The target was a DUF4440 domain-containing protein from Streptomyces.

Target sequence: MSTIATTTDAAAVRALFEANSRAWGDTEAFAGTFTEDADYVTFFGGRMTGRHAIAEGHRGLFEGVLKGSRLYAEIEDLAFPAPGIALVHSRGAVLKGKRTRPSARALSVQTYVMTRGADGRWLIRVFQNTRHRPRVEAFSNWLAHRFGPRGK

Starting nanobody, numbered sequentially along the chain: QVQLVETGGGSVQAGDSLTLSCAASERSAFIYAVGWYRQVPGKEREPVAALRVYGGSTNYADSVEGRFTISRDNAKNTMYLRMSSLKPEDTAVYYCAAGIWLGMAGDKVYWGQGTQVTVSS

In silico complex, binder last:
Amino acid sequence: MSTIATTTDAAAVRALFEANSRAWGDTEAFAGTFTEDADYVTFFGGRMTGRHAIAEGHRGLFEGVLKGSRLYAEIEDLAFPAPGIALVHSRGAVLKGKRTRPSARALSVQTYVMTRGADGRWLIRVFQNTRHRPRVEAFSNWLAHRFGPRGK
Amino acid sequence: QVQLVETGGGSVQAGDSLTLSCAASERSAFIYAVGWYRQVPGKEREPVAALRVYGGSTNYADSVEGRFTISRDNAKNTMYLRMSSLKPEDTAVYYCAAGIWLGMAGDKVYWGQGTQVTVSS
Repeated sequence: MSTIATTTDAAAVRALFEANSRAWGDTEAFAGTFTEDADYVTFFGGRMTGRHAIAEGHRGLFEGVLKGSRLYAEIEDLAFPAPGIALVHSRGAVLKGKRTRPSARALSVQTYVMTRGADGRWLIRVFQNTRHRPRVEAFSNWLAHRFGPRGK
Repeated sequence: QVQLVETGGGSVQAGDSLTLSCAASERSAFIYAVGWYRQVPGKEREPVAALRVYGGSTNYADSVEGRFTISRDNAKNTMYLRMSSLKPEDTAVYYCAAGIWLGMAGDKVYWGQGTQVTVSS
């Protein structure tokens, strides 16, 4: 039955989720939690294809504006729709400074497709981040807005 | 730190063309959207043109549509505003803005310092 997961599989998937979160800020460790051919889909619909592209897309961030930041992440749902395939839904945010909890406005939601390889190792095959910004209305057609003439 | 630098402003005659450029100081910055705004002294900054890098959609203020073109050179990480058929009412300080992707942290909008465009009749 494709929906029956072993206790070992669920533990491995949770361990991968935590390893990916803990690797935030370390480009090679972070990218290493993805498969070689993984798809990383951004909230604006951009797509980085492959582990190398994912590493390069984050390298400048981790060395610059996100230096010292940490990832808050929490699994909301975990399912195994087929053998060797896990579907994870989570909420998360990036924490800066000495913060240990995100504000509600900082939270976004994520979807992961994780796969178990022939060697038994679980890795992230697809990742998508969706920003939870209710009532972001006028500027989504124009520029990703936090700042227009009136700021917000 | 990412800084945007506008160049290409200056004084021209009505009917002339002018191209503004906007370069990011950080070449590795992941720009996903760009825009141009302008401000006349004593008035609020107003939108002029915007480009979504992914998908390629553009928007223009009614007052400039058909005369101005926003574009981007991915290789140089540089954004442009080509202004043609300039009018005295286009006189303003022009600001570029860029949406920079910050991974799961979301985004941040950065602004340039502005460049003056003056159009004489």

Every structure and outcome described here is a computed prediction, and none was measured in the laboratory.

The first variant carried the binder substitutions Y32K+Y110W. Y32, in CDR1, had rested against target F43 and F44, while Y110, in CDR3, had no consistent partner. Predicted affinity fell sharply, and the nanobody could not be placed with confidence. A charged lysine was probably a poor neighbour for two phenylalanines, although Y110W may have contributed.

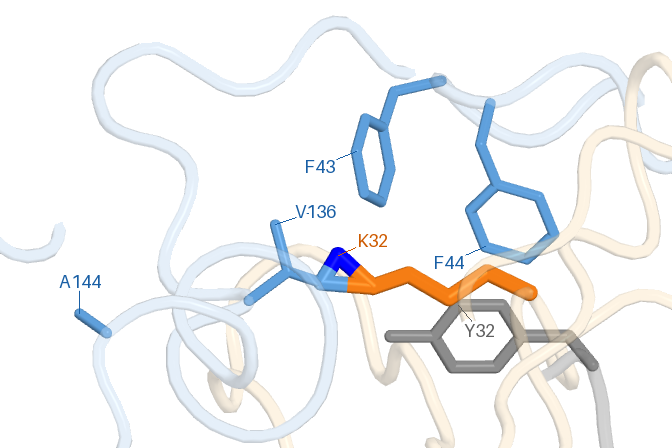
Y32K beside target F43 and F44, with the old side chain in gray, the new one in orange and target residues in blue. Here and below, any dashes link polar atoms that lie close in one sampled model; the text follows the consensus of the predictions, so the two can differ.

L102W enlarged a CDR3 leucine that had only brushed target L61, V65 and L66. The modelled interface deteriorated badly, leaving no reliable pose. Light contact need not mean spare room, and the rigid indole may have been too bulky for this hydrophobic patch.

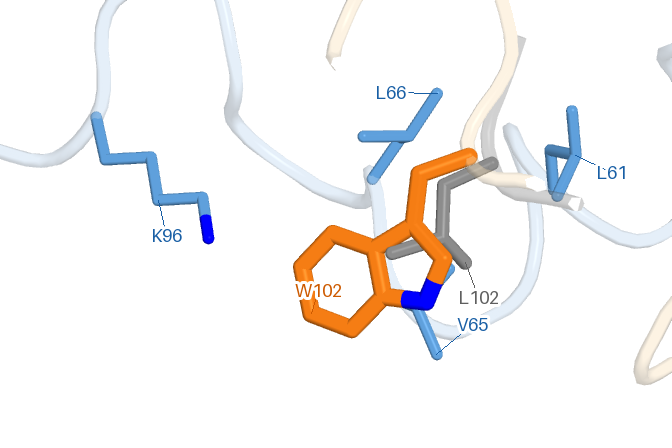
L102W near target L61, V65, L66 and K96.

M104F replaced a CDR3 methionine that had reached into a pocket formed by target W24, L71, G92, Q110 and F127. Computed binding went up, and this variant became the parent, the design on which further substitutions were made. The phenylalanine kept those contacts and added target A93 and V94. As the pose shifted, binder A105 left V94 to lie against target R131 and hydrogen-bond to it through the backbone. The flat ring may have suited this largely nonpolar pocket better than flexible methionine, though the adjustment next door could also have helped.

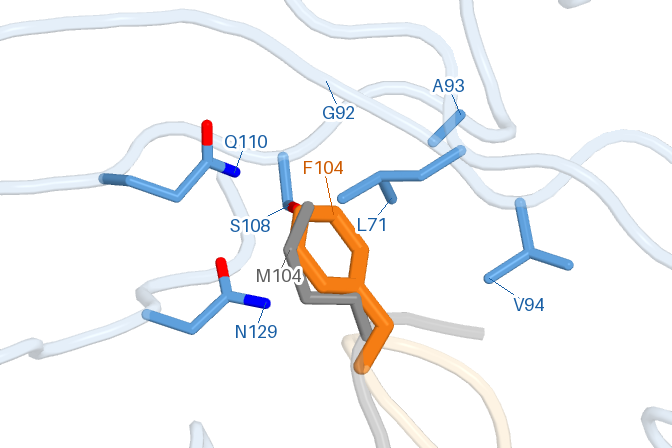
M104F among target L71, G92, A93, V94 and Q110.

In V34L+L51I+Y54T, only the CDR2 tyrosine had been in steady contact with the target, at G45 and G46; V34 in CDR1 and L51 in CDR2 had not. Predicted affinity fell steeply, and no dependable pose emerged. Glycines expose backbone on which a ring can lie, and threonine may have been too short to cover it. The other substitutions could equally have disturbed the nanobody's own packing.

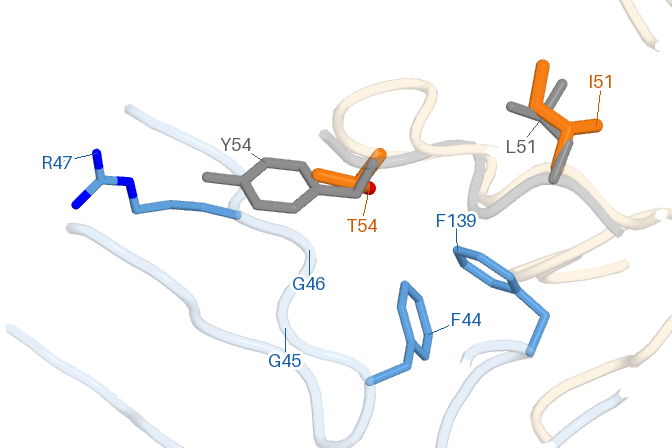
Y54T and L51I laid onto the parent's pose, with target F44, G45, G46, R47 and F139.

A33L+Y54Q changed the same tyrosine over target G45 and G46, along with a CDR1 alanine that had touched target F147. The modelled interface deteriorated. L33 found no steady partner, and Q54 merely grazed target F44, G46 and R47. In the shifted pose, binder S28 and F30 gained contacts with target G60 and G57, respectively, but binder W101 lost target F43 and A105 stopped packing against R131. The new contacts apparently did not repay the lost ones.

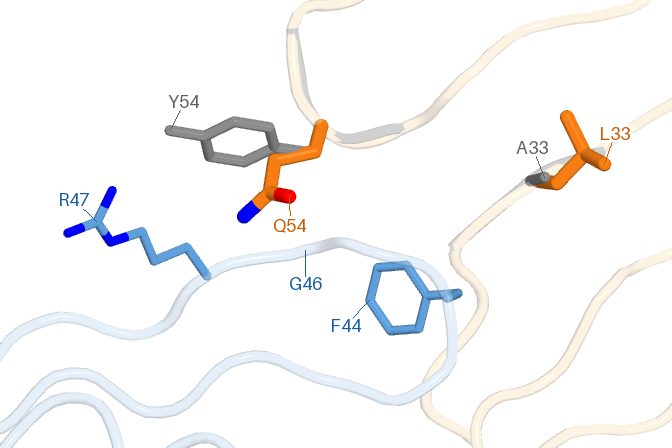
Y54Q and A33L near target F44, G46 and R47, with the parent laid onto the new pose.

F30I+F104G removed two rings, one in CDR1 that had leaned on target F44 and one in CDR3 that had filled the pocket around target W24, L71 and F127. Computed binding stayed about level, and the parent was retained. I30 still met F44, while G104 gave up the pocket packing and formed a backbone hydrogen bond to target N129. Glycine's flexibility may have allowed a compensating fit, so filling the pocket was evidently not the only workable arrangement.

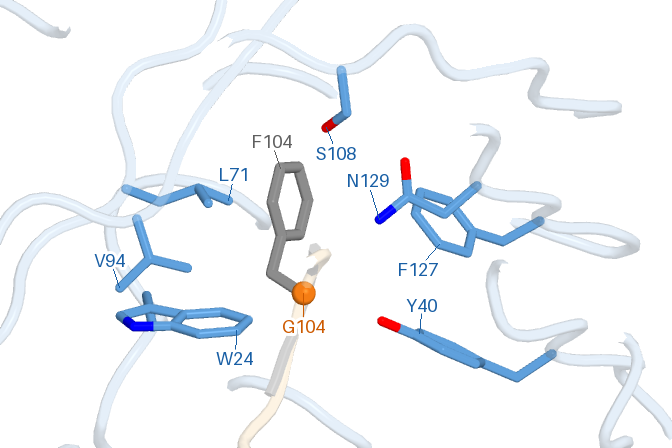
F104G with target W24, L71, F127 and N129.

A29P+F104A+A105F altered a CDR1 alanine with no regular contact, the pocket phenylalanine, and the alanine hydrogen-bonded to target R131. Predicted affinity fell a long way. With no trustworthy pose, the cause remained open: proline restricts the backbone, alanine offers neither a ring's surface nor glycine's freedom, and F105 may have crowded the loop.

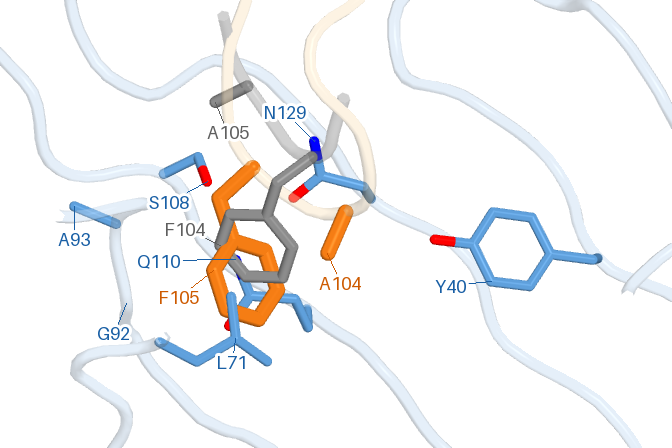
F104A and A105F near target Y40, L71, S108 and N129.

R52N+F104W+A105L combined a change at a CDR2 arginine that had skimmed target S140 with larger residues at the pocket position and beside target R131. The modelled interface deteriorated severely. N52 made no steady contact, but W104 kept the pocket contacts and hydrogen-bonded to target Y40, and L105 reached target L66, V94 and K96 while keeping its backbone bond. However, the pose moved and binder D107 lost its salt bridge to R131. The added bulk may have bought packing at the expense of that charge pair.

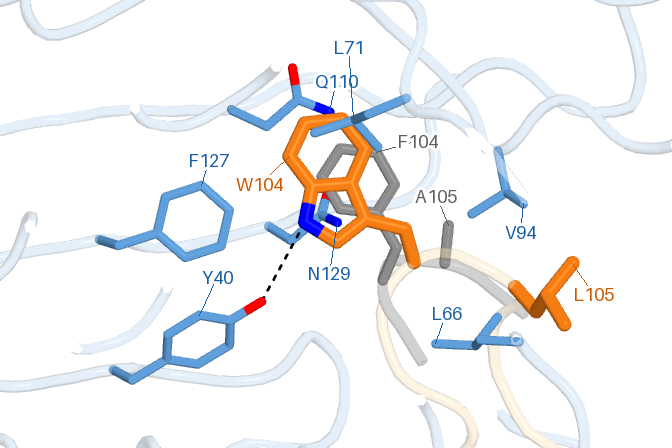
F104W and A105L among target Y40, L66, L71, V94 and F127.

A105F was then tested alone, replacing the alanine that lay against target R131 and bonded to it through the backbone. Computed binding went down sharply. The ring contacted target F43, S108 and R131, but the pose shifted, and both the backbone hydrogen bond and the salt bridge from binder D107 disappeared. This suggested that a small residue at 105 let the loop make its polar contacts with R131, and that packing gained elsewhere was no substitute.

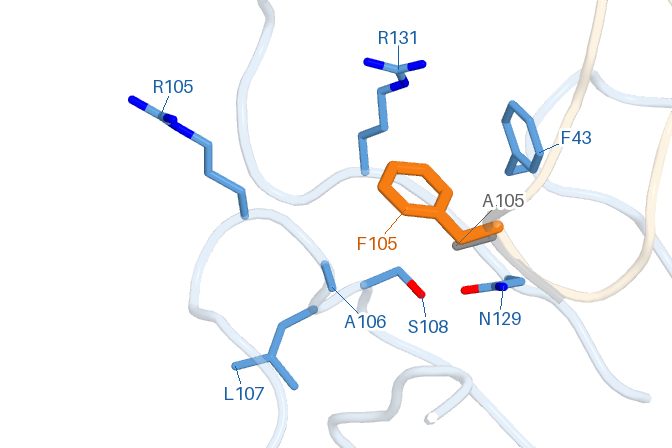
A105F beside target F43, S108 and R131.

F104I put a branched aliphatic side chain in place of the ring that had contacted target W24, L71, G92, A93, V94, Q110 and F127. A large fall in predicted affinity followed. Of those partners, I104 kept only L71 and F127, adding target N129 and a backbone hydrogen bond to target S108, while binder A105 slid from R131 to V94. Since glycine had been tolerated, lost volume was an incomplete explanation. Branching close to the backbone may have forced an awkward fit.

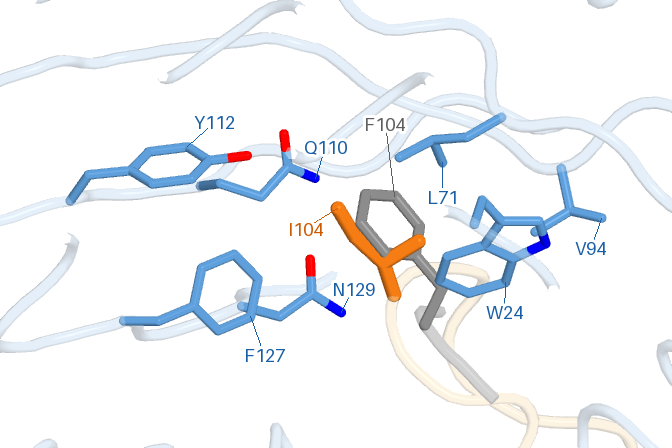
F104I with target W24, L71, F127 and N129.

Y32V shortened the CDR1 tyrosine that lay against target F44 in the parent. The modelled interface deteriorated greatly, and the binder's placement became uncertain. Valine is hydrophobic, so nonpolar character alone seemed insufficient here; the reach and flat face of tyrosine probably mattered.

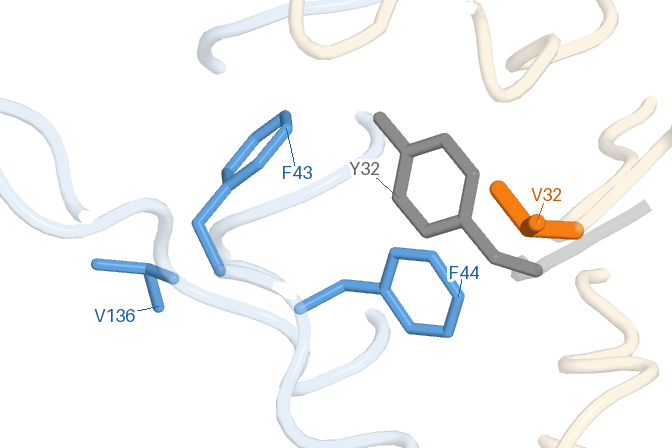
Y32V near target F43, F44 and V136.

S57L changed a CDR2 serine that had no lasting contact with the target. Predicted affinity was essentially unchanged, and the substitution was not kept. Leucine found no partner either, presumably because this position lay outside the contact surface.

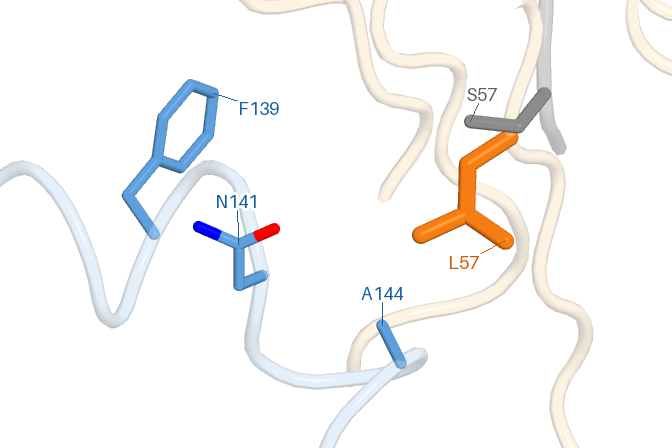
S57L with target F139, N141 and A144.

F30N+Y32W+V34M reworked CDR1, where F30 and Y32 had both pressed on target F44 and V34 had no stable contact. Computed binding went far down, with no convincing pose. A polar asparagine and an oversized tryptophan could each have spoiled the fit around F44, but their effects could not be separated from that of V34M.

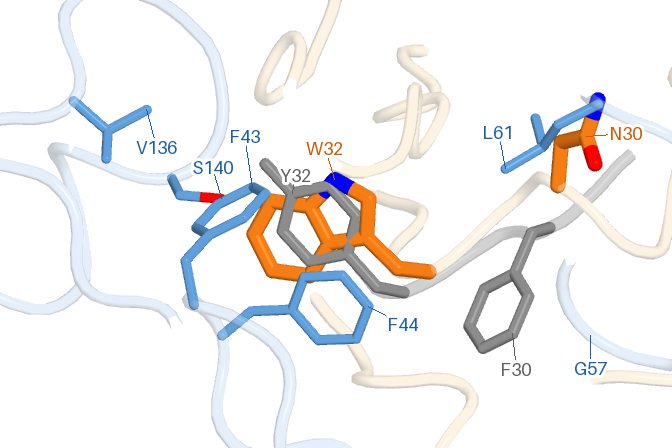
Y32W and F30N near target F43, F44, G57 and L61.

G35M+G106T gave side chains to two glycines, one in CDR1 that had lightly touched target W142 and one in CDR3 that had grazed target F43. Predicted affinity rose, making this variant the new parent. M35 only brushed target L143, and T106 did the same to F43 and V94. The pose shifted, however, bringing binder F30 onto target M48 and framework P47 onto target F147. The benefit may have come indirectly from that reseating, and neither substitution could be credited alone.

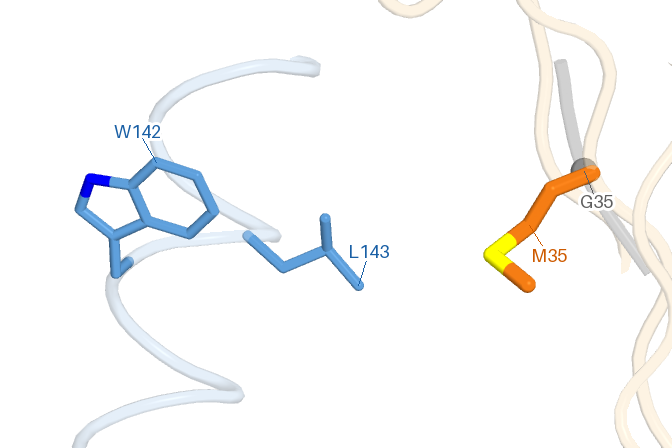
G35M beside target W142 and L143.

Y32K+F104I replaced both the tyrosine on target F44 and the phenylalanine in the target pocket around W24 and L71. The modelled interface deteriorated drastically, and no pose was credible. This agreed with the earlier cost of F104I alone and of variants lacking Y32; the new parent did not rescue the pair.

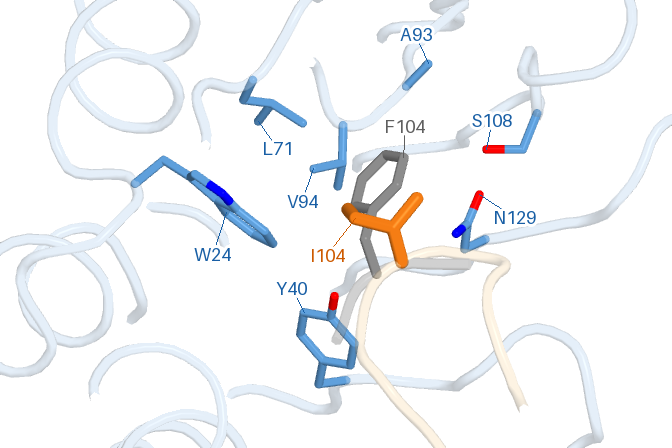
F104I among target W24, Y40, L71, A93 and V94.

W101R+A105V+D107S changed three CDR3 residues. W101 had nestled among target Y40, T42, F43, F44, M48, H58 and L61, A105 had touched target R131, and D107 had met F43 and formed the salt bridge with R131. Computed binding went down heavily, without a reliable pose. Placing a charge in a largely aromatic site while removing a salt bridge was a likely cause, although the individual costs were unknown.

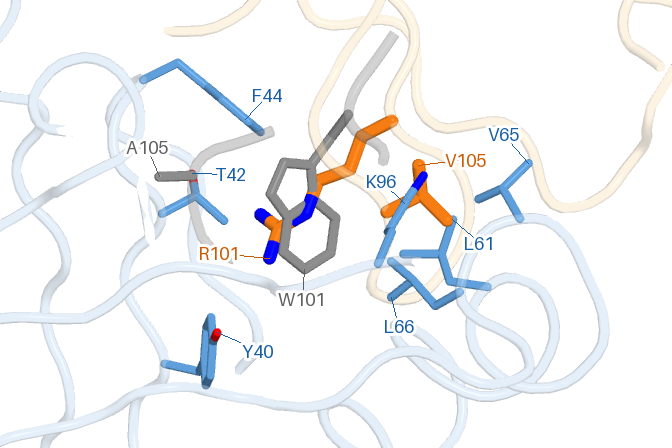
W101R and A105V laid onto the parent's pose, with target Y40, T42, F44, L61 and L66.

F30I, on its own, replaced the CDR1 ring that now spanned target F44 and M48. Predicted affinity held about steady, and the parent stayed in place. Isoleucine kept F44 and lost M48, suggesting that an aliphatic side chain sufficed here and that the M48 contact added little.

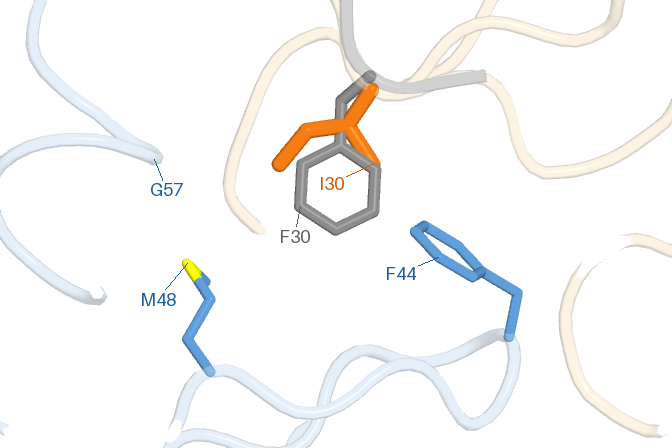
F30I near target F44, M48 and G57.

F30I+G55R+G99A again replaced the ring on target F44 and M48, together with glycines in CDR2 and CDR3 that had no steady target partners. The modelled interface improved, and all three substitutions were kept. I30 touched F44, neither R55 nor A99 engaged the target consistently, and a shift in pose brought binder P47 against target W142. The contacts did not readily explain the gain. Because F30I alone had been neutral, one or both glycine replacements probably contributed, perhaps by stiffening a loop.

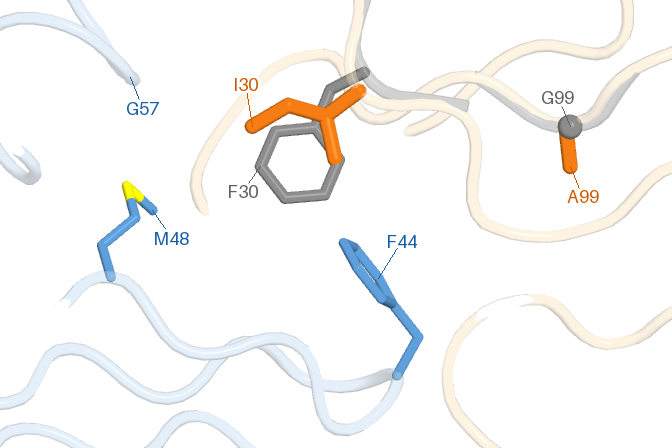
F30I and G99A with target F44, M48 and G57.

That variant was the best overall. It differed from the start by F30I+G35M+G55R+G99A+M104F+G106T, with far higher predicted affinity and a confidently modelled interface.

Final sequence: QVQLVETGGGSVQAGDSLTLSCAASERSAIIYAVMWYRQVPGKEREPVAALRVYRGSTNYADSVEGRFTISRDNAKNTMYLRMSSLKPEDTAVYYCAAAIWLGFATDKVYWGQGTQVTVSS

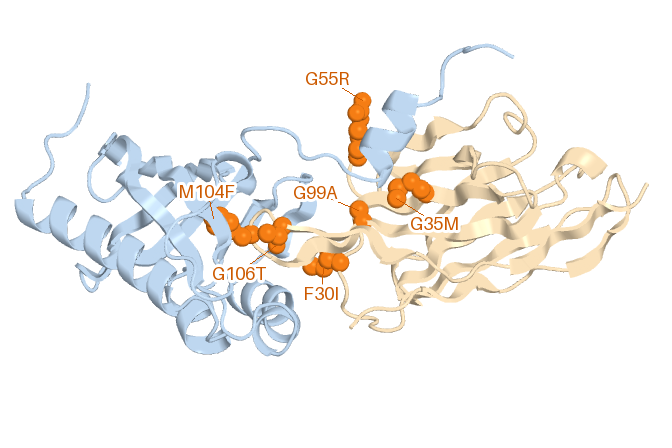
The final complex, with the target in pale blue, the binder in pale orange and side chains that differ from the start as orange spheres.

Taken together, the predictions favored a mostly hydrophobic interface centred on CDR3. Binder W101 occupied the site around target Y40, F43, F44 and L61, although it was never varied alone. Phenylalanine at binder 104 suited the pocket lined by target W24, L71 and F127 better than methionine and much better than isoleucine, while glycine was tolerated alongside F30I. The main polar anchor was target R131, best served by a small alanine at binder 105 and an acidic D107.

Outside CDR3, the predictions favored tyrosine at binder 32 against target F43 and F44, and a hydrophobic residue at binder 30, either phenylalanine or isoleucine. Binder Y54 covered target G45 and G46, and both multiple substitutions that removed it lowered computed binding. Binder A33, M35, Y37, P47, A50 and R52 formed a further, largely nonpolar surface against the target helix bearing F139 and W142.

The predictions disfavored replacing binder Y32, putting tryptophan at 102 or isoleucine at 104, and enlarging A105. Extra packing did not pay in variants that lost the salt bridge to target R131. Apart from M104F, the gains in predicted affinity came in variants that replaced glycines having little or no target contact and left the established anchors intact.